Designing an antibody against an Actinoplanes anti-sigma factor antagonist

The target, an anti-sigma factor antagonist from Actinoplanes (residues unprefixed): MSFLHEYEGRYPQDDLAPLVMAVRDVDAVVALAGEIDMDNAAQVRQFLDGVLQREQPRNLVIDMGEVTFLGSAGIHALLHCHTNADRLGSRLEIQHIRPQIQQVLEICGVTDMFHVSV

The starting Fv (heavy chain H:, light chain L:, each numbered sequentially): VH: EVQLVESGGGLVQPGGSLRLSCAASGFTFDEYFDNWVRQAPGKGLEWVSYIDSSSGLTYYADSVKGRFTISRDNAKNSLYLQMNSLRAEDTAVYYCARAYLYDVGVLVAMLFEYWGQGTLVTVSS VL: DIVMTQSPLSLPVTPGEPASISCRSSQSYVGSDVKPYPDWYLQKPGQSPQLLIYLNSKRASGVPDRFSGSGSGTDFTLKISRVEAEDVGVYYCMQKRGGFTFGQGTRLEIK

Co-folded model of the target and the binder:
């Protein structure tokens, strides 16, 4: 029984909002805002990878306080960032996560992989 | 057709080691979680470990942490479980299972949709 | 740390009659705003497990509509409105929080 190929409506197409990514200080704080989905997850991953490579921070803090949606592609991007941070000796932390985003991480069983502050 | 096939099970003494393999074929998506789930004779299912295909991130149940190592060989499209310091309670049928993330409205589900046939590991003196 | 407790552990059912399987989580939620969404799996005799219900109440592809899942808080239920011979097997609930935890299983049998 294949489940992957029969899901429709997992994402309303009109849920896409502008993505904003910015480095805010020398401790490599990245602020994300808007919706993270399959249309922009690669850009999120590339941006975070670039911050890790360029800044080589002790801590990479991802402020998700203005993130209103996190889809499966976004989860994969964050997991990739976690692994790259570990490889480079950086600690990854996610801050200010909204309750809906926390729900998504809990359902997927990946919350413990991140150091998460609400 | 998609398929997962486990191998490498057998009889081993306590304290011994075994390496399980799971060959995958027919799958087209490249972002997934491969899992080991075991079932002791006459008992229920117990999740053992997963590995994320793209990042290589691993996670283990407390009961096997430090003794078992999950890994992948992408060139062979194969999943492995290296089991060391085996104990009688590790006796089980070991299944590999491939999970994907699905977007469902504002939620995301991780579904263990594909399972192999299992391979029996017996730890006995 | 979550324990998923199923009842009954053995459920003999007459074909055509309904069946109900309970699953209780040792925790009602993680944080004030996070809710459990258990999955349900069926393992037919001699077969590997198969997904039946996901996100508490949604049927996996190909699962007949006689199967339904419901519940909230710590208490969840799988119902079969009319049991058929092909429904024989062991039913597991599973919750994905801090790892993956299966209930101990409920064996459904035709009596």
């Amino acid at each position: 029984m294949s489940f992957l190929h029969e899901y429709e409506g997992r994402y309303p197409q009109d849920d896409l909002a502008p993505l904003v990514m910015a480095v805010r200080d020398v401790d490599a704080v990245v602020a994300l805002a808007g919706e993270i989905d399959m249309d922009n997850a690669a850009q999120v991953r590339q941006f975070l990878d670039g911050v890790l490579q360029r800044e080589q921070p002790r801590n990479l803090v991802i402020d998700m306080g203005e993130v209103t949606f996190l889809g499966s592609a976004g989860i994969h991007a964050l997991l990739h960032c976690h692994t790259n941070a570990d490889r480079l000796g950086s600690r990854l932390e996610i801050q200010h996560i909204r309750p809906q985003i926390q729900q998504v991480l809990e359902i997927c069983g990946v919350t413990d992989m991140f150091h998460v502050s609400v | 057709e998609v398929q997962l096939v486990e191998s490498g099970g057998g009889l081993v003494q306590p304290g011994g080691s075994l390496r399980l393999s799971c060959a995958a074929s027919g799958f087209t998506f490249d972002e997934y979680f491969d899992n080991w789930v075991r079932q002791a004779p006459g008992k229920g299912l117990e999740w053992v470990s997963y590995i994320d295909s793209s990042s290589g991130l691993t996670y283990y149940a407390d009961s096997v942490k430090g003794r078992f190592t999950i890994s992948r060989d992408n060139a062979k499209n194969s999943l492995y479980l290296q089991m060391n310091s085996l104990r009688a309670e590790d006796t089980a049928v070991y299944y590999c299972a491939r999970a994907y993330l699905y977007d469902v409205g504002v939620l995301v589900a991780m579904l263990f949709e594909y399972w192999g046939q299992g391979t029996l590991v017996t730890v006995s003196s | 740390d979550i324990v998923m407790t199923q009842s009954p552990l053995s459920l003999p059912v007459t074909p055509g009659e309904p069946a109900s399987i309970s699953c209780r989580s040792s925790q009602s939620y993680v944080g004030s705003d996070v809710k459990p969404y258990p999955d349900w799996y069926l393992q037919k005799p001699g077969q590997s497990p198969q997904l039946l219900i996901y996100l508490n109440s949604k049927r996996a592809s190909g699962v007949p509509d006689r199967f339904s899942g419901s519940g909230s808080g710590t208490d969840f239920t799988l119902k079969i409105s009319r049991v058929e011979a092909e429904d024989v097997g062991v039913y597991y609930c599973m919750q994905k929080r801090g790892g993956f935890t299966f209930g101990q299983g409920t064996r459904l049998e035709i009596k």

All structures and outcomes here are computed predictions, with no binding measurements behind them.

1. H:S55 rests against target H80, H:Y59 lies against M113, and H:G105 grazes F69. What follows from H:S55K, H:Y59N and H:G105N? Result: The variant ranks far worse than the starting design, which is kept. No reliable binding pose emerges, so contacts cannot show which replacement is responsible.

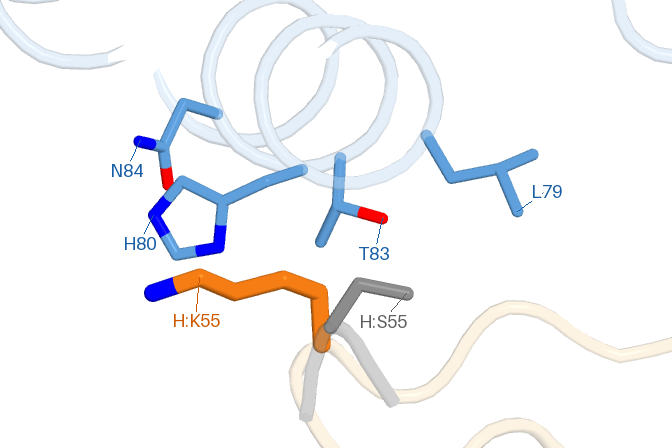
H:S55K overlaid on the earlier pose near L79, H80 and T83, with the old side chain gray, the new one orange and target residues blue. These views use one predicted model apiece and draw its polar contacts as dashes; a bond that most other predictions lack is treated as absent in the text.

2. H:D52 only brushes H76 and L79, while H:V106 touches Q100 and hydrogen-bonds to it through its own backbone. How do H:D52H and H:V106R fare? Result: The pair is computed to be favorable and is carried forward. H:H52 hydrogen-bonds to H76 and packs against it and L79. H:R106 trades Q100 for a salt bridge with E35, a hydrogen bond to the T68 backbone and contact with F69. Both larger side chains plausibly help by reaching more of the target.

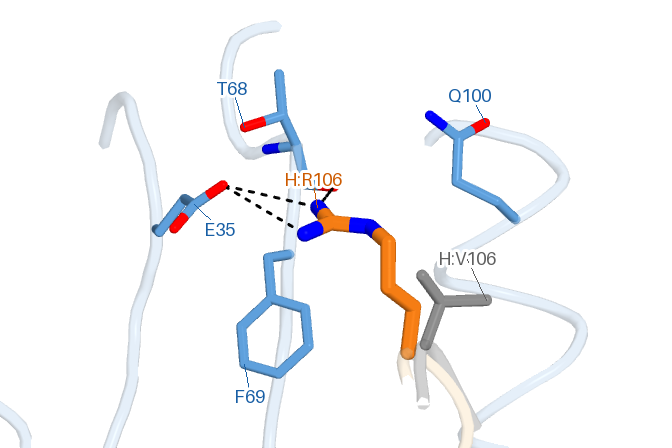
H:V106R with target E35, T68, F69 and Q100.

3. H:L101 sits among S72, I75, H76 and C108, and H:D103 hydrogen-bonds to the side chain and backbone of S72. What do H:L101S and H:D103T do? Result: The variant is far inferior by the score to the best design so far. H:S101 hydrogen-bonds to S72 and H76, while H:T103 meets F69 and keeps only the bond to the S72 backbone. The new polar contacts probably cannot replace leucine's nonpolar packing, though losing the aspartate may also matter.

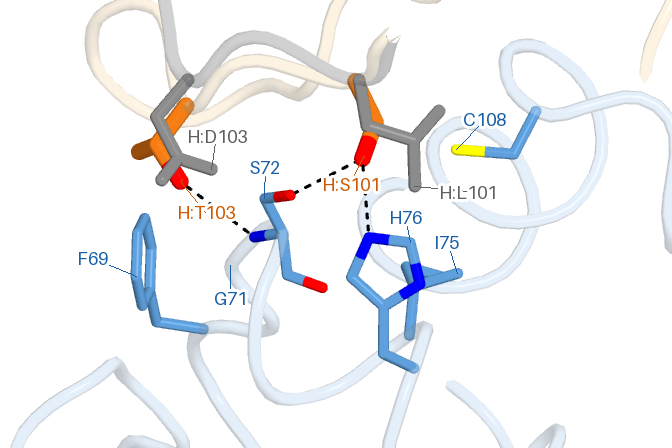
H:L101S and H:D103T beside F69, S72, I75, H76 and C108.

4. H:Y50 contacts M113, H:R106 engages E35, T68 and F69, and H:A109 skims I107. What happens with H:Y50H, H:R106H and H:A109K? Result: This combination ranks far worse. The binder shifts, with H:H50 bonding to the C108 backbone, H:H106 retaining only F69, and H:K109 finding no stable partner. H:F33 also loses L79, so the cost may be spread across the interface.

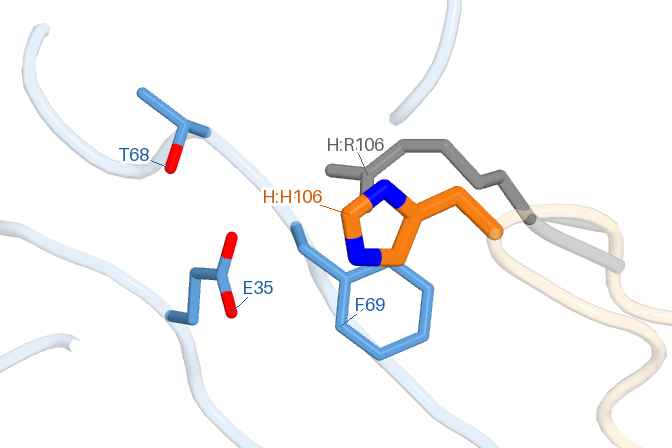
H:R106H with E35, T68 and F69.

5. H:F33 lies against L79 and V110, and H:V108 nestles among G71, S72, I75, V104 and C108. How does the design respond to H:F33D and H:V108W? Result: The change is computed to be strongly unfavorable, and the binder cannot be placed with confidence. A charge facing nonpolar residues and a bulky ring in a valine-sized space are both plausible causes.

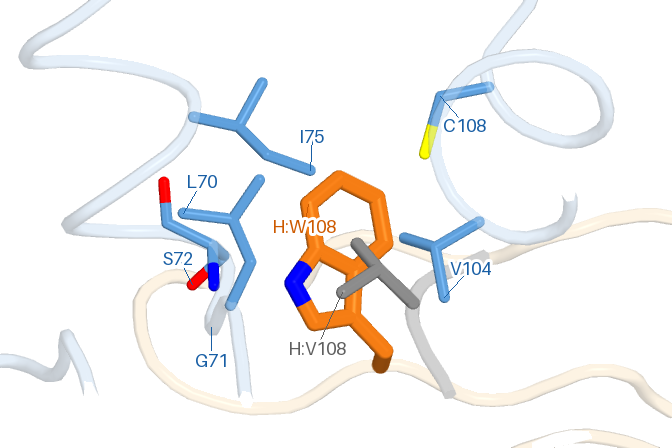
H:V108W with G71, S72, I75, V104 and C108.

6. H:S55 touches H80 and bonds through its backbone to T83, L:G31 has no stable target contact, and L:F100 rests on G109. What comes of H:S55N, L:G31Q and L:F100M? Result: The variant is superior by the score and becomes the best design so far. The new residues do little to explain this: H:N55 has no steady partner, L:Q31 grazes P99, and L:M100 grazes G109. The benefit may be indirect, since H:F33 gains M113, H:H52 shifts its packing from H76 to H80, and H:S54 bonds to T83 instead of H80.

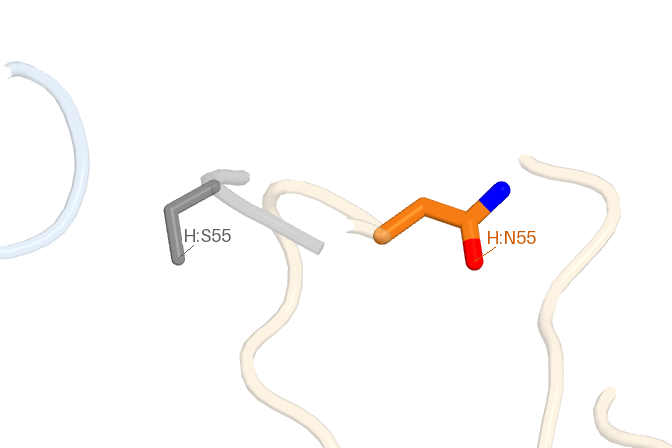
H:S55N, with the old binder laid onto the new pose and no target residue near enough to draw.

7. H:H52 bonds to H76 and packs against L79 and H80, while L:V34 and L:M100 lightly touch Q103 and G109, respectively. Where do H:H52D, L:V34G and L:M100F lead? Result: The design ranks far worse. H:D52 merely brushes L79 and T83, L:G34 loses contact, and L:F100 skims C108 and G109. The bond from H:E31 to H80 also disappears. A looser fit against the helix bearing H76 and H80 is a likely contributor.

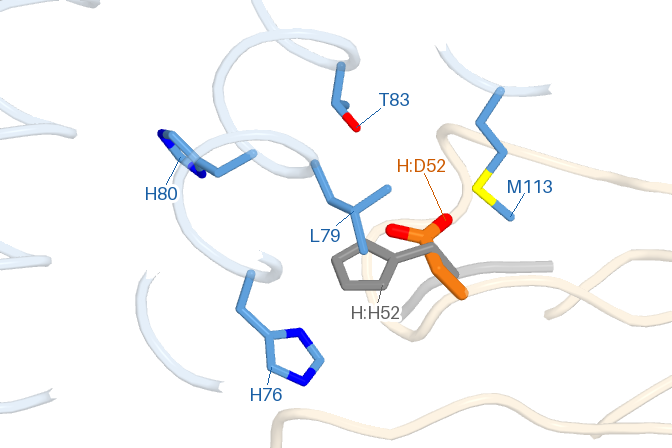
H:H52D near H76, L79, H80 and T83.

8. Near H:H52 and its partners H76, L79 and H80, H:T58 grazes M113 and H:Y59 leans on D112. What is the effect of H:H52V, H:T58I and H:Y59H? Result: The variant is inferior by the score. H:V52 only brushes L79 and M113, H:I58 has no stable contact, and H:H59 scarcely reaches D112. Hydrogen bonds to H76, H80, T83 and the G109 backbone are lost, which probably accounts for the decline.

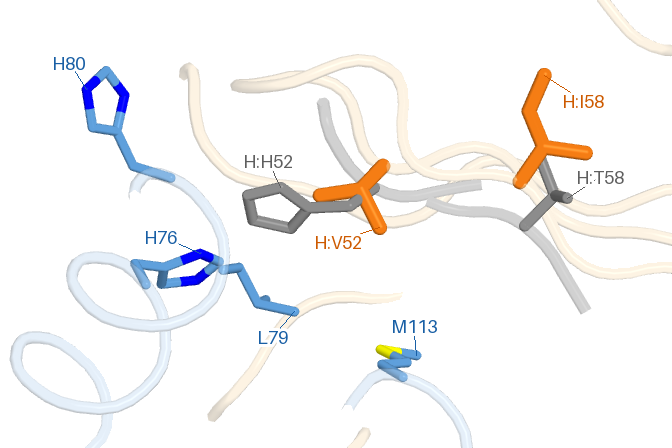
H:H52V and H:T58I with H76, L79, H80 and M113.

9. H:H52 still meets H76, L79 and H80, H:R106 now holds just the T68 backbone and F69, and L:M100 skims G109. What about H:H52D, H:R106P and L:M100F? Result: Together they are computed to be strongly unfavorable. Only faint contacts remain at these positions: H:D52 with L79, H:P106 with F69 and V104, and L:F100 with C108 and G109. Variants 7 to 9 all remove H:H52, suggesting that it matters, although none isolates it.

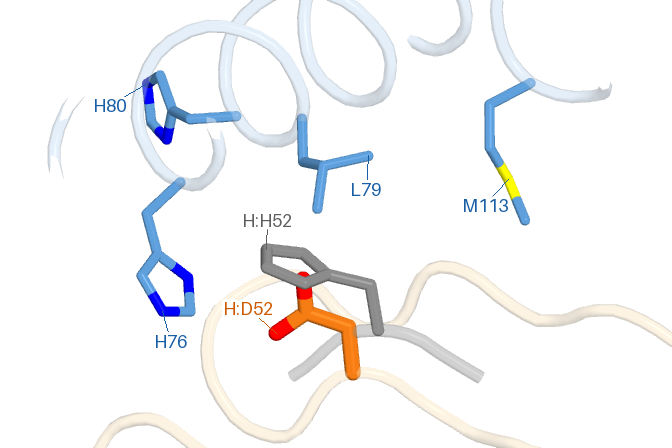
H:H52D beside H76, L79, H80 and M113.

10. H:L57 covers L79, H82 and M113, H:L101 contacts S72, I75 and H76, and L:L55 brushes I107. How do H:L57E, H:L101F and L:L55M perform? Result: The variant ranks far worse and has no dependable pose. Glutamate may suit the largely nonpolar patch poorly, and phenylalanine may crowd the helix around I75.

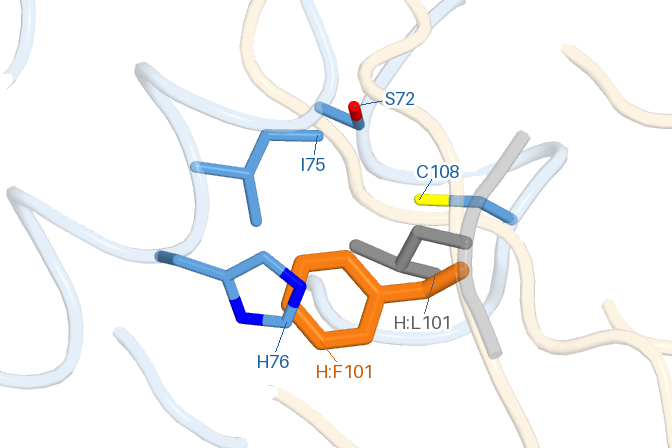
H:L101F overlaid on the earlier pose, with S72, I75, H76 and C108.

11. H:E31 lies against H76 and H80 and bonds to the latter, H:L101 meets S72, I75 and H76, and L:G98 grazes D112. What do H:E31A, H:L101A and L:G98Y bring? Result: By the score the design is far inferior, and its placement is uncertain. The alanines presumably give up useful helix contacts, though the added tyrosine could also interfere.

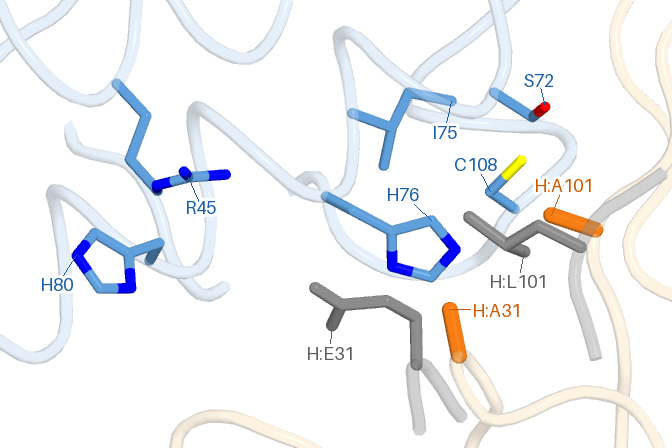
H:L101A and H:E31A with S72, I75, H76, H80 and C108.

12. H:F33 touches L79, V110 and M113, H:R106 meets T68 and F69, and H:V108 fills the space by I75, V104 and C108. What if H:F33G, H:R106H and H:V108F are combined? Result: The set is computed to be highly unfavorable, leaving no trustworthy pose. As in variant 5, a ring is removed at H:33 and another added at H:108, and either could spoil the fit.

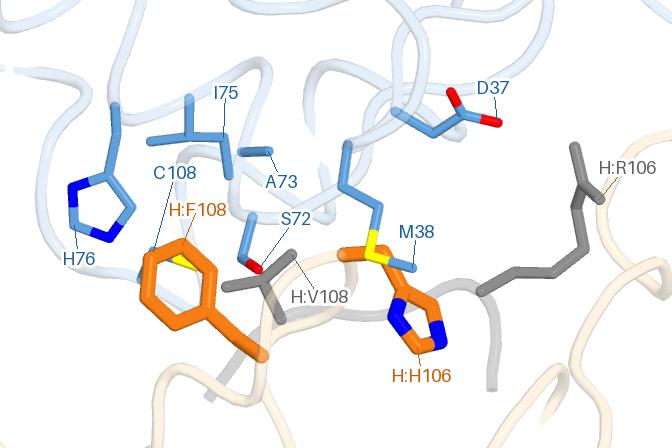
H:V108F and H:R106H with target residues including S72, I75, H76 and C108.

13. H:L101 sits against S72, I75 and H76, and L:K96 against C108. How do H:L101F and L:K96N turn out? Result: They rank far worse, with no convincing pose. Serine, alanine and phenylalanine at H:101 all appear in poorer variants, hinting that leucine's size and shape fit here, but other replacements always accompany them.

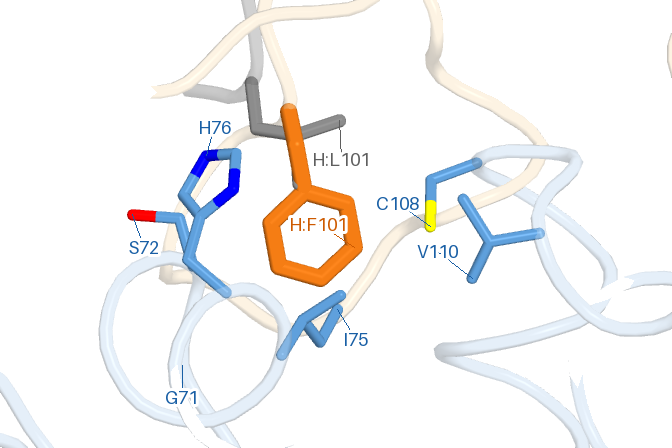
H:L101F laid onto the earlier pose near S72, I75, H76 and C108.

14. H:Y50 bonds to the G109 backbone and touches M113, H:L57 covers L79, H82 and M113, and H:Y59 rests on D112. What follows from H:Y50K, H:L57M and H:Y59R? Result: The variant ranks better, and all three replacements are carried forward. H:K50 keeps the tyrosine's contacts and adds a salt bridge with D112, while H:M57 preserves the leucine's partners. H:R59 bonds to the D112 backbone and packs against D112 and M113. Long, positive side chains plausibly suit an acidic residue with a nonpolar neighbor.

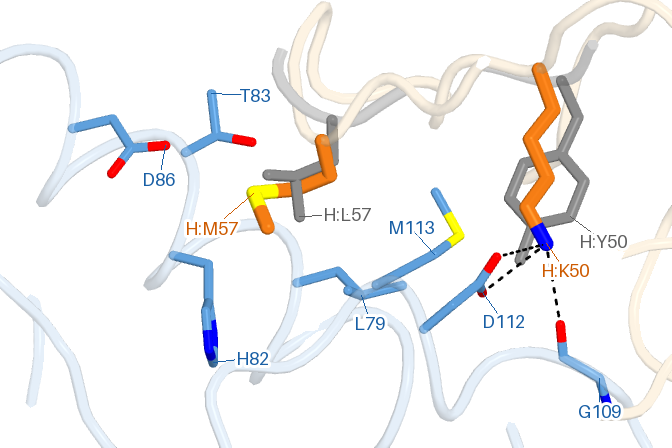
H:L57M and H:Y50K with L79, H82, G109, D112 and M113.

15. H:R106 holds the T68 backbone and F69, while L:Y37 packs against I107 and L:L55 just reaches it. What changes with H:R106W, L:Y37V and L:L55I? Result: The variant ranks about the same, so variant 14 remains the best design so far. H:W106 lies against Q100, Q103 and V104, and both L:V37 and L:I55 contact I107. The new packing may offset the loss of arginine's contacts.

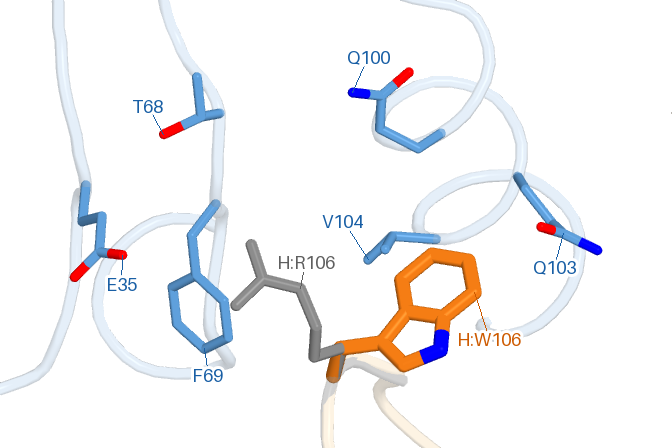
H:R106W with T68, F69, Q100, Q103 and V104.

16. H:G56 grazes T83, and H:M110 rests against C108. How do H:G56Y and H:M110N fare? Result: The pair is far inferior by the score. H:Y56 still only grazes T83, H:N110 keeps C108 and adds a bond to its backbone, and H:F33 loses H76. These contacts do not explain so large a drop, though burying a polar amide or losing glycine's flexibility might.

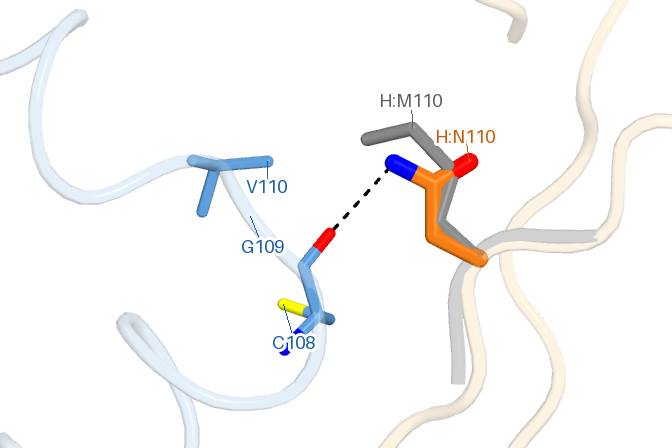
H:M110N beside C108, G109 and V110.

17. H:E31 engages H76 and H80, H:F33 spans H76, L79, V110 and M113, and H:G56 skims T83. What happens with H:E31Q, H:F33R and H:G56A? Result: The combination is computed to be strongly unfavorable, and no reliable pose is found. Every variant that replaces H:F33 ends this way, which suggests a need for its nonpolar ring without proving it.

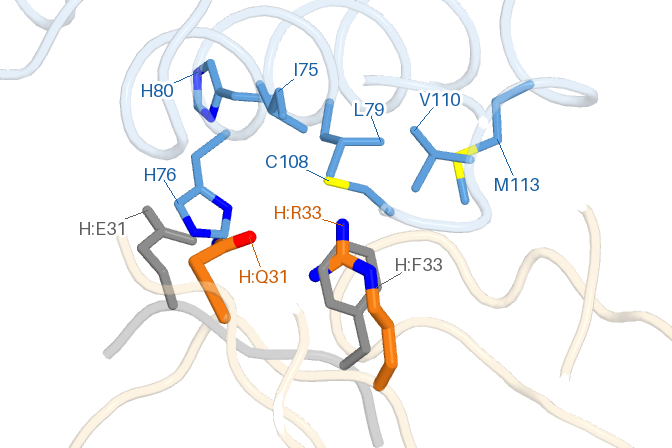
H:F33R and H:E31Q with H76, L79, H80, V110 and M113.

The overall best is variant 14, which ranks far better than the start and has a confidently predicted interface. It carries H:Y50K, H:D52H, H:S55N, H:L57M, H:Y59R, H:V106R, L:G31Q and L:F100M.

Its sequence: VH: EVQLVESGGGLVQPGGSLRLSCAASGFTFDEYFDNWVRQAPGKGLEWVSKIHSSNGMTRYADSVKGRFTISRDNAKNSLYLQMNSLRAEDTAVYYCARAYLYDVGRLVAMLFEYWGQGTLVTVSS VL: DIVMTQSPLSLPVTPGEPASISCRSSQSYVQSDVKPYPDWYLQKPGQSPQLLIYLNSKRASGVPDRFSGSGSGTDFTLKISRVEAEDVGVYYCMQKRGGMTFGQGTRLEIK

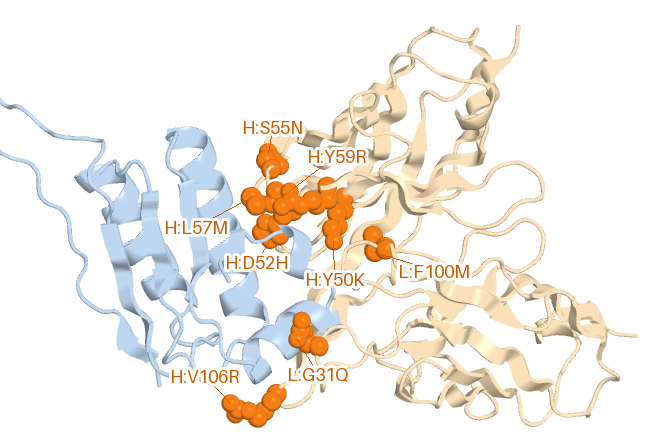
The whole final complex, with the target pale blue, the binder pale orange and side chains that differ from the start as orange spheres.

The predictions favor a nonpolar core of well-fitted side chains: leucine at H:101 and a small branched residue at H:108 against I75 and C108, an aromatic ring at H:33 and leucine or methionine at H:57 against L79 and M113, and methionine at H:110 against C108.

Around that core, they favor polar partners: H:E31 and H:H52 for H76 and H80, H:D103 for S72, and long, positive side chains at H:50 and H:59 for D112. H:106 appears to accept arginine or tryptophan, while the light chain adds contacts along Q103, E106, I107 and C108.

The predictions disfavor charges at H:33 or H:57, aromatic rings at H:101 or H:108, small residues at H:101, and the loss of histidine at H:52. Extra hydrogen bonds alone do not ensure better predicted binding. Because every variant combines replacements, each of these preferences remains an inference.